Mutating a minibinder against a Treponema methyltransferase

The target is methylated-DNA--[protein]-cysteine S-methyltransferase from Treponema, possibly a single domain of it: MSVHQGGIRFPLLYLEMETPLGRMCIAERAHTIVYVWLHRVGPRGSPVSGVCAQHVCPGKTALLRETQSQIHAYFCGALREFSVPVTAEGTPFMQRVWGATRNIAYGTTKSYAQLSQDIGCPRAARAVGQALHRNPLLLLIPCHRVISARASIGDFAYGSALKHFLLQQEAAVCACE

The starting design is a 63-residue minibinder: RRERYKKKIKRISKELYRLIGLKVYSKKYIDEVIRQGSDEAIRRFLRMLERLVEYFKEEAEEQ

Backbone model:
Amino acid sequence: MSVHQGGIRFPLLYLEMETPLGRMCIAERAHTIVYVWLHRVGPRGSPVSGVCAQHVCPGKTALLRETQSQIHAYFCGALREFSVPVTAEGTPFMQRVWGATRNIAYGTTKSYAQLSQDIGCPRAARAVGQALHRNPLLLLIPCHRVISARASIGDFAYGSALKHFLLQQEAAVCACE
Amino acid sequence: RRERYKKKIKRISKELYRLIGLKVYSKKYIDEVIRQGSDEAIRRFLRMLERLVEYFKEEAEEQ
């Protein structure tokens, strides 16, 4: 493992779990969750594609187990907000996008344009989309809740099918209230 | 009692698979939910699945 920012070397500790979206990986470093990704999405499309060449170890930390528990509860309809500590590294712009995305309430959505307005960059909707594409923390940063106005009119490509499923699952839970 | 919920959940998950073409709730996953959950948690999961099927059925009919 190359030297991390701050000069402290922490291994990337990971845990795999089965979910309705397939096999999901959760990674911790320095006592925060740093990555959540789908195993089958592939390392080239994954925010962690380079991590597999690093110090990567299976872990059974309290944080990884709590995160696993929260993801399980999310898919069972019992959890609406994640509360585990996270660190998502990126540019100041990416940090603002991801921060605003975390504020989108369960069962609701925002457009890319609305999100760009929220962060004070009203003409940056395309750049917002690029930042969301690089989301390192699937579910924990709920990028599936950011949609275009046209996305609701029936784009069901393979990736869009999982996004549509997540949105409908959240809607189903809200309707049970 | 739990066996009746288990049978219903598995039937509904098969219908969901038929509707969307994705096996989002595998047998393995359902078995785990039933093993870990209280009776109330299992009933809540079942209600969620029923609503999910309703949504996708309505979507298919609007074509």
């Amino acid at each position: 493992m190359s030297v991390h920012q701050g000069g402290i070397r922490f291994p990337l500790l990971y845990l795999e779990m089965e979910t309705p979206l397939g096999r999901m990986c959760i990674a911790e470093r320095a006592h925060t969750i740093v990555y959540v990704w789908l195993h089958r999405v592939g390392p080239r499309g994954s925010p962690v594609s380079g991590v597999c060449a690093q110090h990567v170890c299976p872990g059974k930390t309290a944080l990884l187990r709590e995160t696993q528990s929260q993801i399980h509860a999310y898919f069972c309809g019992a959890l609406r907000e994640f509360s585990v500590p996270v660190t998502a590294e990126g540019t100041p712009f990416m940090q603002r996008v991801w921060g605003a995305t975390r504020n989108i309430a369960y069962g609701t959505t925002k457009s890319y344009a609305q999100l760009s307005q929220d962060i004070g960059c009203p003409r940056a909707a395309r750049a917002v989309g690029q930042a969301l594409h690089r989301n390192p923390l699937l579910l924990l940063i709920p990028c599936h809740r950011v949609i275009s106005a046209r996305a609701s009119i029936g784009d069901f490509a393979y990736g869009s099918a999982l996004k549509h499923f997540l949105l409908q699952q959240e809607a189903a839970v809200c309707a049970c209230e | 009692r739990r066996e009746r919920y288990k049978k219903k959940i598995k039937r509904i998950s098969k219908e969901l698979y038929r509707l969307i073409g994705l096996k989002v709730y595998s047998k393995k996953y359902i078995d785990e939910v039933i093993r870990q959950g209280s009776d109330e948690a299992i009933r809540r999961f079942l209600r969620m699945l029923e609503r999910l099927v309703e949504y996708f059925k309505e979507e298919a009919e609007e074509q």

The site comprises a target loop around Pro20, a helical stretch from His72 to Cys76, and a helix from Ala161 to Cys176. The binder meets it with a loop and its second and third helices. Nothing here was measured; every structure and outcome is computed.

Each variant is made from and compared with the template, the best design so far, and replaces it only if predicted to be better. Mutations are always in the binder.

Tyr29, in the binder's second helix, rests on target Thr19 and Pro20. Does Tyr29→Ala reduce predicted affinity?

Result: Yes, it reduces it. Alanine only grazes target His72, and binder Val24 loses Pro20. A methyl group is probably too small to cover the target loop.

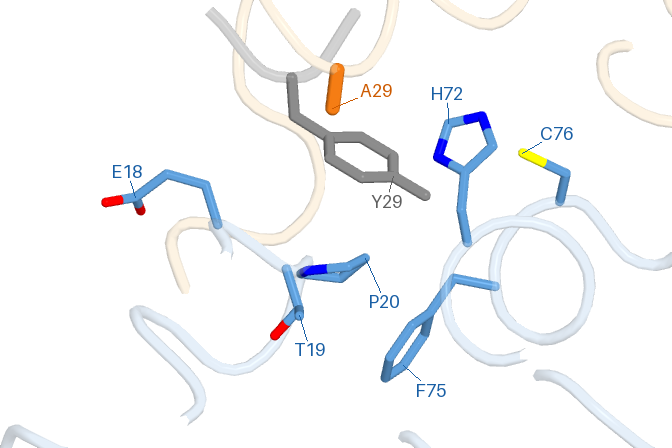
Tyr29→Ala near target Thr19, Pro20 and His72, with the old side chain gray, the new one orange and target residues blue. In every panel, a dashed line is a polar contact in that particular model; the description keeps to bonds found in a majority of the models.

Leu22, in the binder's loop, touches target Ala161. Should Leu22→Val be avoided?

Result: Not necessarily; it is predicted to be neutral. Valine meets target Tyr158 instead, apparently trading one nonpolar contact for another.

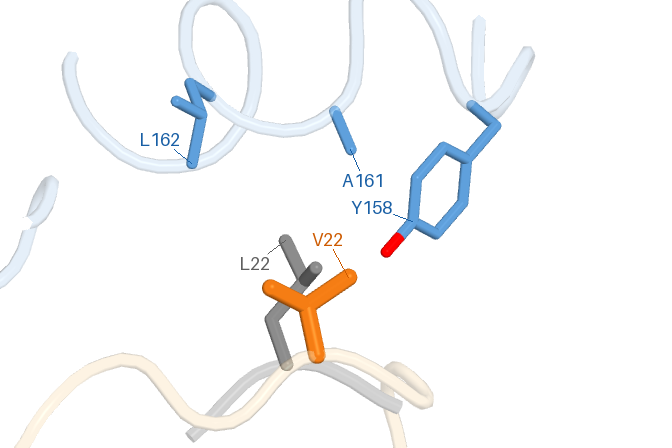
Leu22→Val beside target Tyr158, Ala161 and Leu162.

Glu59, in the binder's third helix, lies against target His164 and hydrogen-bonds to it. What does Glu59→Asn do to predicted affinity?

Result: It lowers it. Asparagine makes no lasting target contact. Shorter and uncharged, it probably cannot reach the histidine as glutamate does.

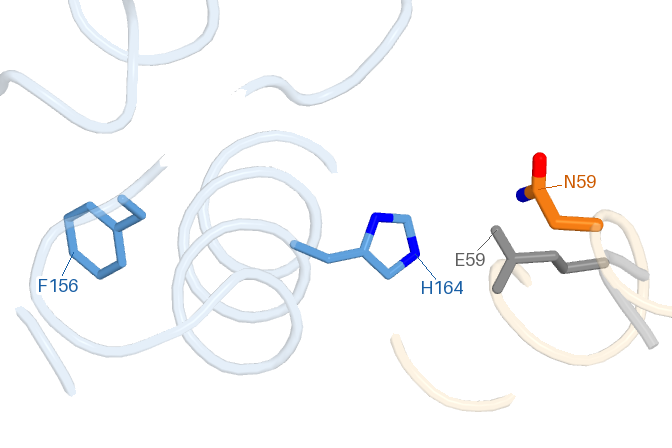
Glu59→Asn near target Phe156 and His164.

Suppose Leu22→Ala replaced the leucine that touches target Ala161. Would predicted binding be poorer?

Result: No, about as good as before. Alanine has no stable partner, while other contacts shift, with binder Ile20 reaching target Phe165. Position 22 seems to contribute little.

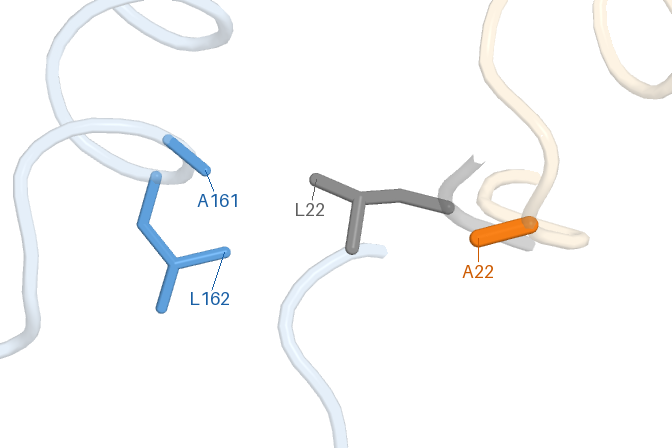
Leu22→Ala near target Ala161 and Leu162.

Arg51, in the binder's third helix, touches target Ala172 and Cys176 and hydrogen-bonds to the Ala175 backbone. Does Arg51→Met reduce predicted affinity?

Result: No, it leaves it about as is. Methionine keeps the packing without the hydrogen bond, suggesting that arginine's nonpolar stem matters more than its charged tip.

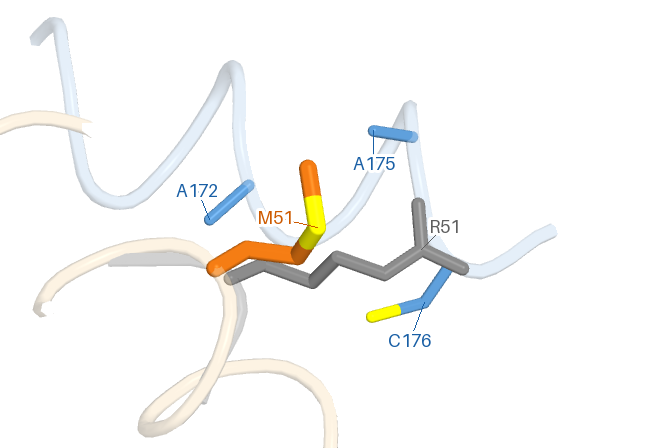
Arg51→Met beside target Ala172, Ala175 and Cys176.

Binder loop residue Tyr25 contacts target Pro20 and Phe165 and hydrogen-bonds to Gln169; Phe45, in the third helix, covers target Cys76. Should Tyr25→Phe + Phe45→Tyr be avoided?

Result: Not necessarily; the pair is predicted to be neutral. Phe25 loses target Gln169 and Phe165 but stays on Pro20, adding a backbone hydrogen bond there, and Tyr45 keeps Cys76. A new hydrogen bond from binder Ser26 to target Glu18 may help offset the losses.

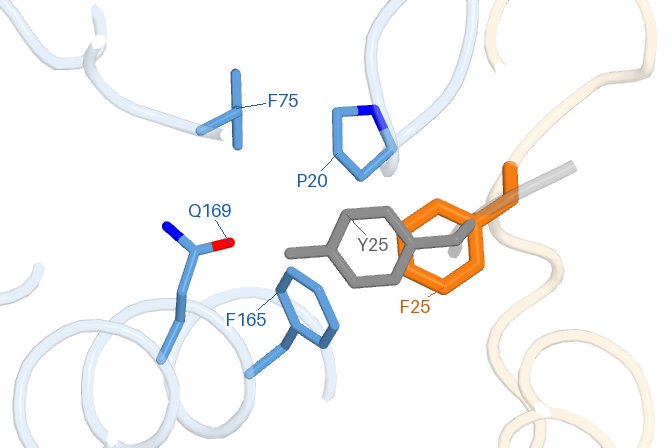
Tyr25→Phe among target Pro20, Phe165 and Gln169.

Leu52, in the binder's third helix, sits against target Gln168, Gln169 and Ala172. What does Leu52→Met do to predicted affinity?

Result: It leaves it essentially unchanged. Methionine settles on target Phe165 and Gln169, probably a fair substitute because it is similarly sized and nonpolar.

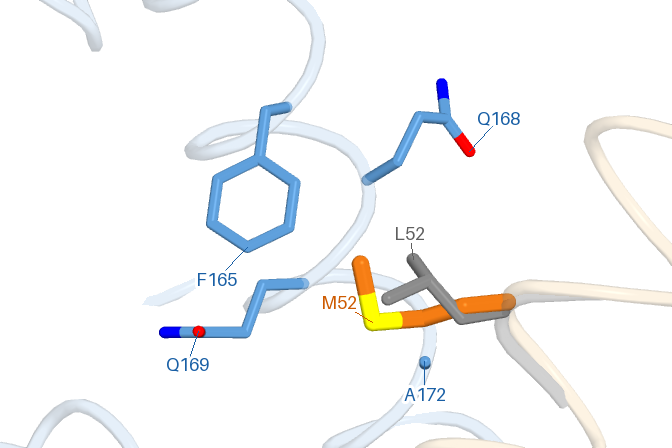
Leu52→Met among target Phe165, Gln168, Gln169 and Ala172.

Binder Met48 touches target Gln169 and Val173, a helical turn from Leu52 and its contacts with Gln168, Gln169 and Ala172. Suppose Met48→Tyr + Leu52→Ala were present. Would predicted binding be poorer?

Result: Yes, far poorer. No reliable bound arrangement emerges. Tyrosine may crowd the interface and alanine may leave a gap, but their effects cannot be separated.

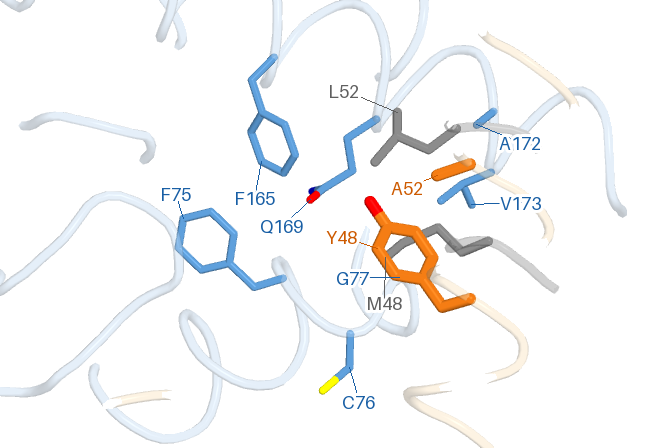
Met48→Tyr + Leu52→Ala near target Cys76, Gln169, Ala172 and Val173.

Binder Tyr25 meets target Pro20, Phe165 and Gln169, while binder Arg51 meets Ala172, Ala175 and Cys176. Does Tyr25→His + Arg51→Glu reduce predicted affinity?

Result: Yes, greatly. The binder cannot be placed with confidence. A smaller, more polar ring and a reversed charge could each suit these largely nonpolar patches badly.

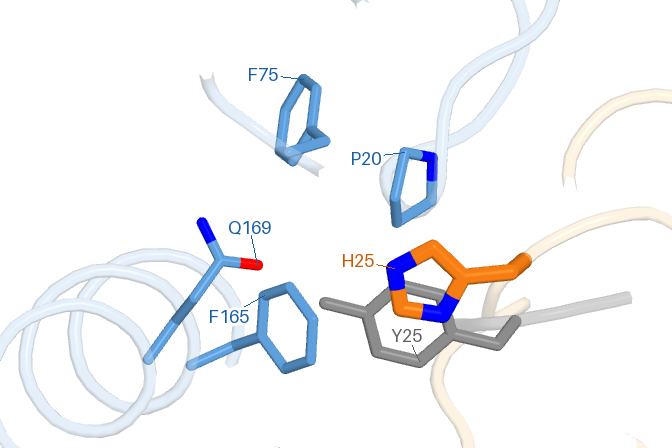
Tyr25→His near target Pro20, Phe165 and Gln169.

Tyr55, in the binder's third helix, lies over target Ala171 and Ala172. Should Tyr55→Leu be avoided?

Result: No, it boosts predicted binding greatly, and this variant becomes the template. Leucine touches the same alanines, so the contacts alone do not explain the gain. A compact aliphatic group may fit their methyl groups more snugly than a broad ring.

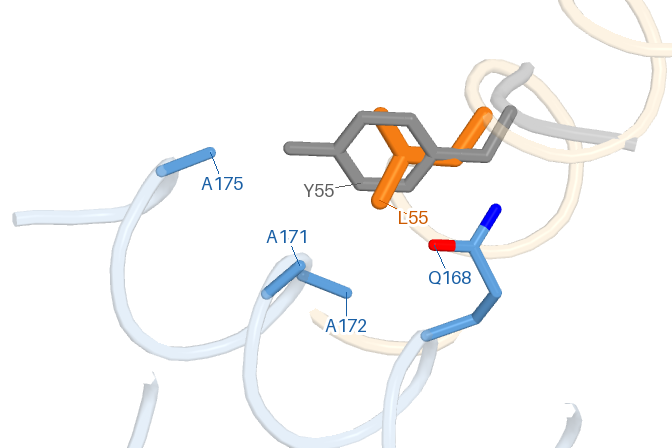
Tyr55→Leu beside target Ala171 and Ala172.

In the new template, binder Tyr29 touches target Thr19, Pro20 and His72 and hydrogen-bonds to the His72 backbone. What does Tyr29→Glu do to predicted affinity?

Result: It lowers it sharply. Glutamate keeps Thr19 and Pro20 and bonds to the Thr19 backbone, but loses His72. That bond apparently cannot replace the ring's broad surface.

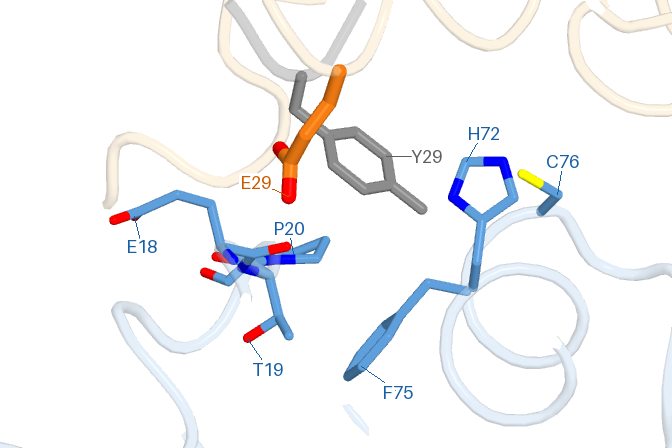
Tyr29→Glu near target Thr19, Pro20 and His72.

Binder Tyr29 spans target Thr19, Pro20 and His72, and binder Glu59 bonds to target His164. Suppose Tyr29→Glu + Glu59→Phe were present. Would predicted binding be poorer?

Result: Yes, far poorer. Glu29 only brushes those partners, and Phe59 touches His164 without a hydrogen bond. Tyr29→Glu alone causes a large loss, so phenylalanine offers no rescue, though its own effect is unclear.

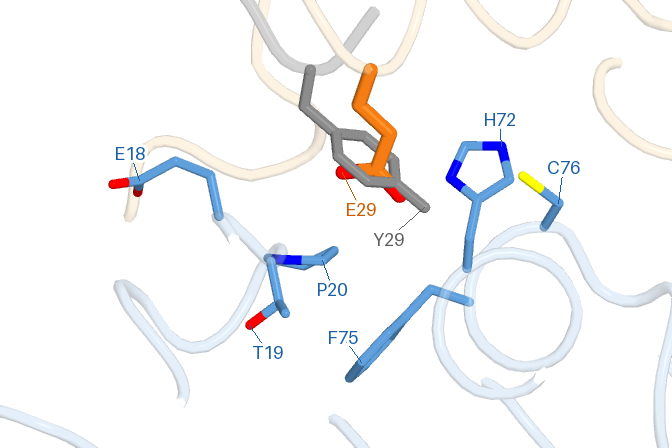
Tyr29→Glu, as modelled in the paired variant, near target Thr19, Pro20 and His72.

Binder Phe45 covers target Cys76. Does Phe45→Tyr alone reduce predicted affinity?

Result: Yes, it reduces it. Tyrosine keeps Cys76, but binder Tyr25 loses its hydrogen bonds to target Gln169 and the Phe75 backbone. The added hydroxyl may disturb Tyr25, which would fit the neutral outcome alongside Phe25, although that variant had a different template.

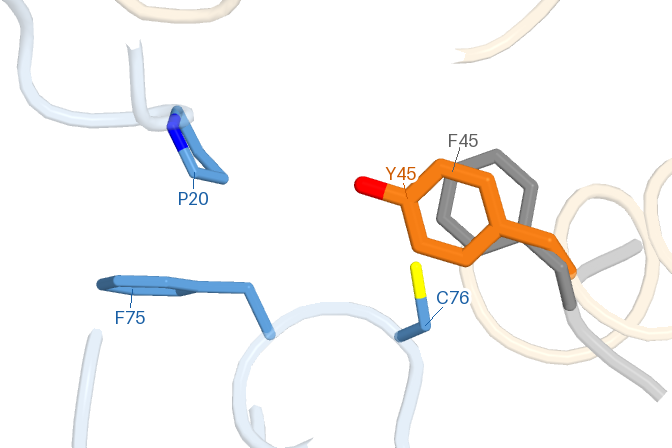
Phe45→Tyr near target Pro20, Phe75 and Cys76.

Should Tyr29→Trp, replacing the binder ring that spans target Thr19, Pro20 and His72, be avoided?

Result: Not necessarily; it is predicted to be neutral. Tryptophan lies against target Pro20, Phe75 and Cys76 with no bond to His72. Aromatic surface thus seems more important here than the hydroxyl.

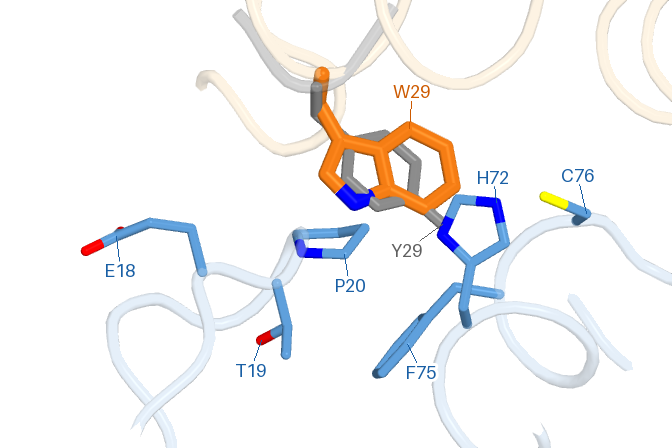
Tyr29→Trp beside target Pro20, Phe75 and Cys76.

Binder Tyr25 touches target Pro20 and Phe165 and bonds to Gln169 and the Phe75 backbone; Lys28, in the second helix, grazes target Glu18. What does Tyr25→Met + Lys28→Asp do to predicted affinity?

Result: It lowers it. Met25 keeps only Pro20, adding a backbone hydrogen bond there, and Asp28 brings a negative charge close to Glu18. Lost ring contacts, charge repulsion or both could be responsible.

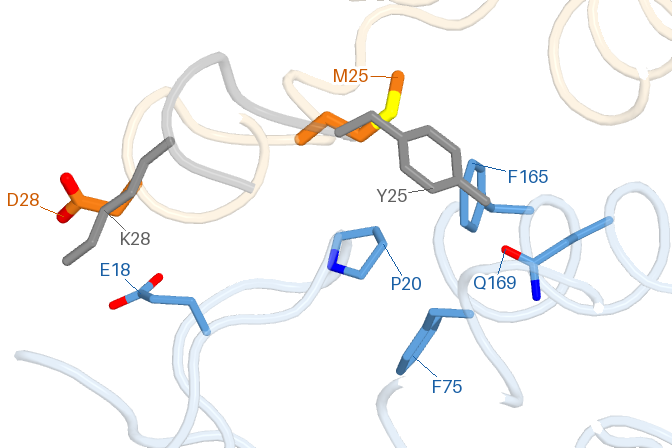
Tyr25→Met + Lys28→Asp near target Glu18, Pro20, Phe165 and Gln169.

Suppose Tyr29→Arg replaced the binder tyrosine lying across target Thr19, Pro20 and His72. Would predicted binding be poorer?

Result: Yes, far poorer. Arginine touches and hydrogen-bonds to His72 but leaves Thr19 and Pro20. With either charge faring badly, the position appears to need a large, mostly nonpolar ring.

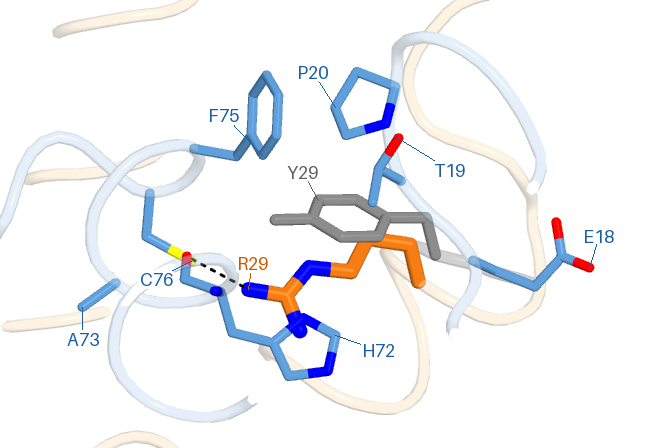
Tyr29→Arg near target Thr19, Pro20 and His72.

Binder Leu52 now contacts target Gln168 and Ala172, and Phe56, a turn along, contacts target His164 and Gln168. Does Leu52→Val + Phe56→Ile reduce predicted affinity?

Result: Yes, it reduces it. Both keep their partners and Val52 adds target Gln169, but binder Val24 loses target Phe165 and Tyr25 loses its bonds to Phe75 and Gln169. The smaller side chains may shift the binder, though neither can be singled out.

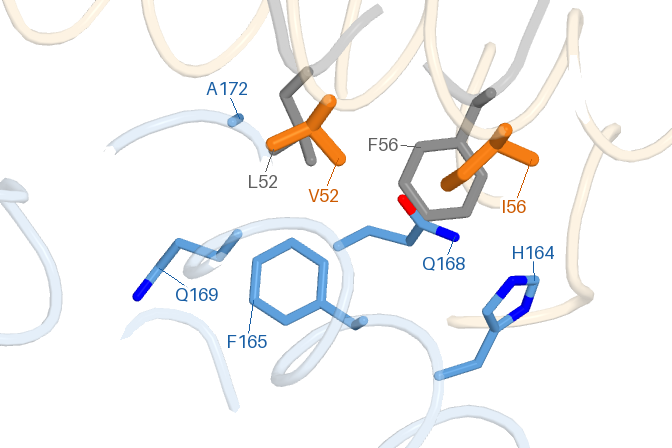
Leu52→Val + Phe56→Ile beside target His164, Gln168, Gln169 and Ala172.

Val24, in the binder's loop, touches target Pro20 and Phe165, while binder Leu52 touches Gln168 and Ala172. Should Val24→Glu + Leu52→Phe be avoided?

Result: Yes, predicted binding drops steeply, leaving no dependable model of the complex. A charge between nonpolar residues or an oversized ring against the target helix could each be the cause.

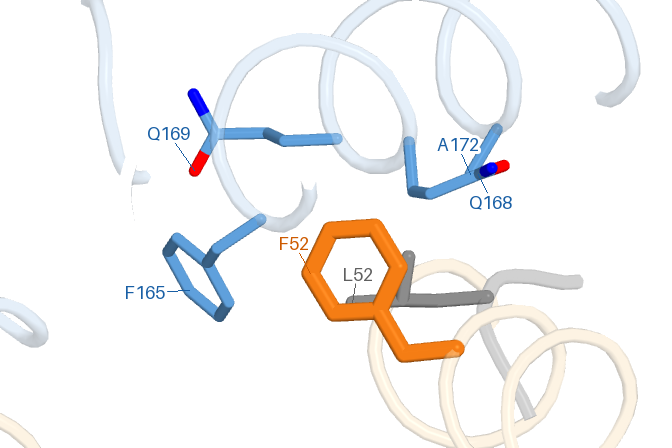
Leu52→Phe near target Phe165, Gln168, Gln169 and Ala172.

In the template, binder Arg51 touches target Ala172 and Ala175, and binder Leu52 touches Gln168 and Ala172. What does Arg51→Lys + Leu52→Ile do to predicted affinity?

Result: It raises it, and both mutations are kept. Lys51 adds target Cys176, Ile52 moves onto Phe165 and Gln169, and binder Lys28 forms a salt bridge with target Glu18. Binder Tyr25 and Tyr29 lose their hydrogen bonds, so better packing and the charge pair may outweigh those bonds. Neither mutation can be credited alone.

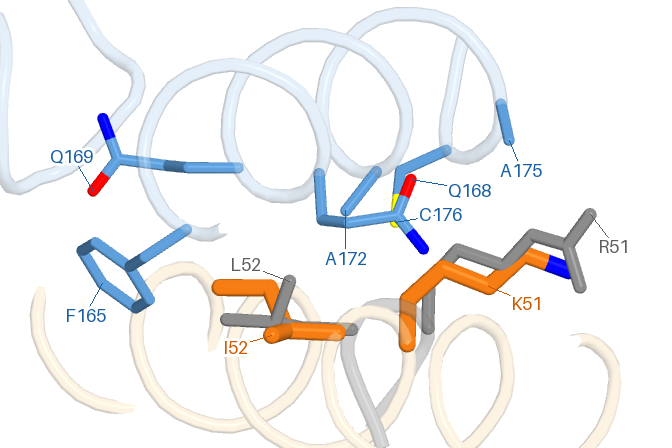
Arg51→Lys + Leu52→Ile beside target Phe165, Gln169, Ala172 and Cys176.

The best design overall carries Arg51→Lys + Leu52→Ile + Tyr55→Leu. It has a confidently modelled interface and is predicted to bind far better than the start: RRERYKKKIKRISKELYRLIGLKVYSKKYIDEVIRQGSDEAIRRFLRMLEKIVELFKEEAEEQ

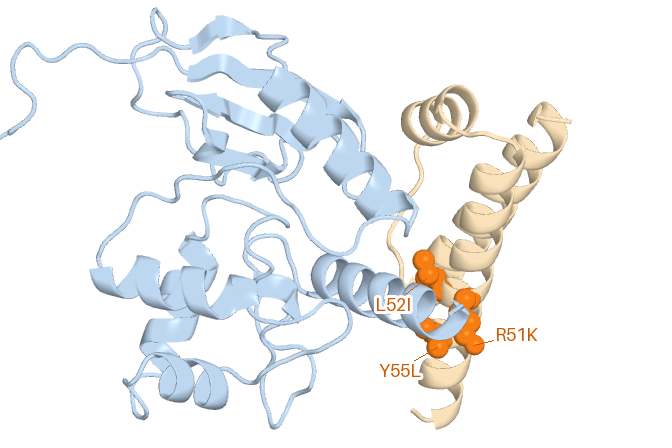
The final complex, with the target pale blue, the binder pale orange and side chains that differ from the start as orange spheres.

The predictions favor close, largely nonpolar packing along the target helix. Leucine at binder position 55, over target Ala171 and Ala172, gives the clearest gain. Position 52 suits a medium-sized nonpolar side chain, and position 51 a long stem such as lysine, arginine or methionine. Glutamate at 59 reaches target His164, and phenylalanine at 45 covers Cys76.

Around target Pro20, the predictions favor tyrosine or tryptophan at binder position 29, with Lys28 facing target Glu18. Binder Val24, Tyr25, Met48 and Phe56 also carry the final interface but were changed only in pairs, so the case for keeping them is less direct. Position 22 tolerates smaller side chains.

The predictions argue against alanine or a charge at 29, asparagine at 59 and, with Tyr25 present, tyrosine at 45. More tentatively, from paired mutations, they disfavor acidic residues at 24, 28 and 51, and large changes of size at 48 and 52.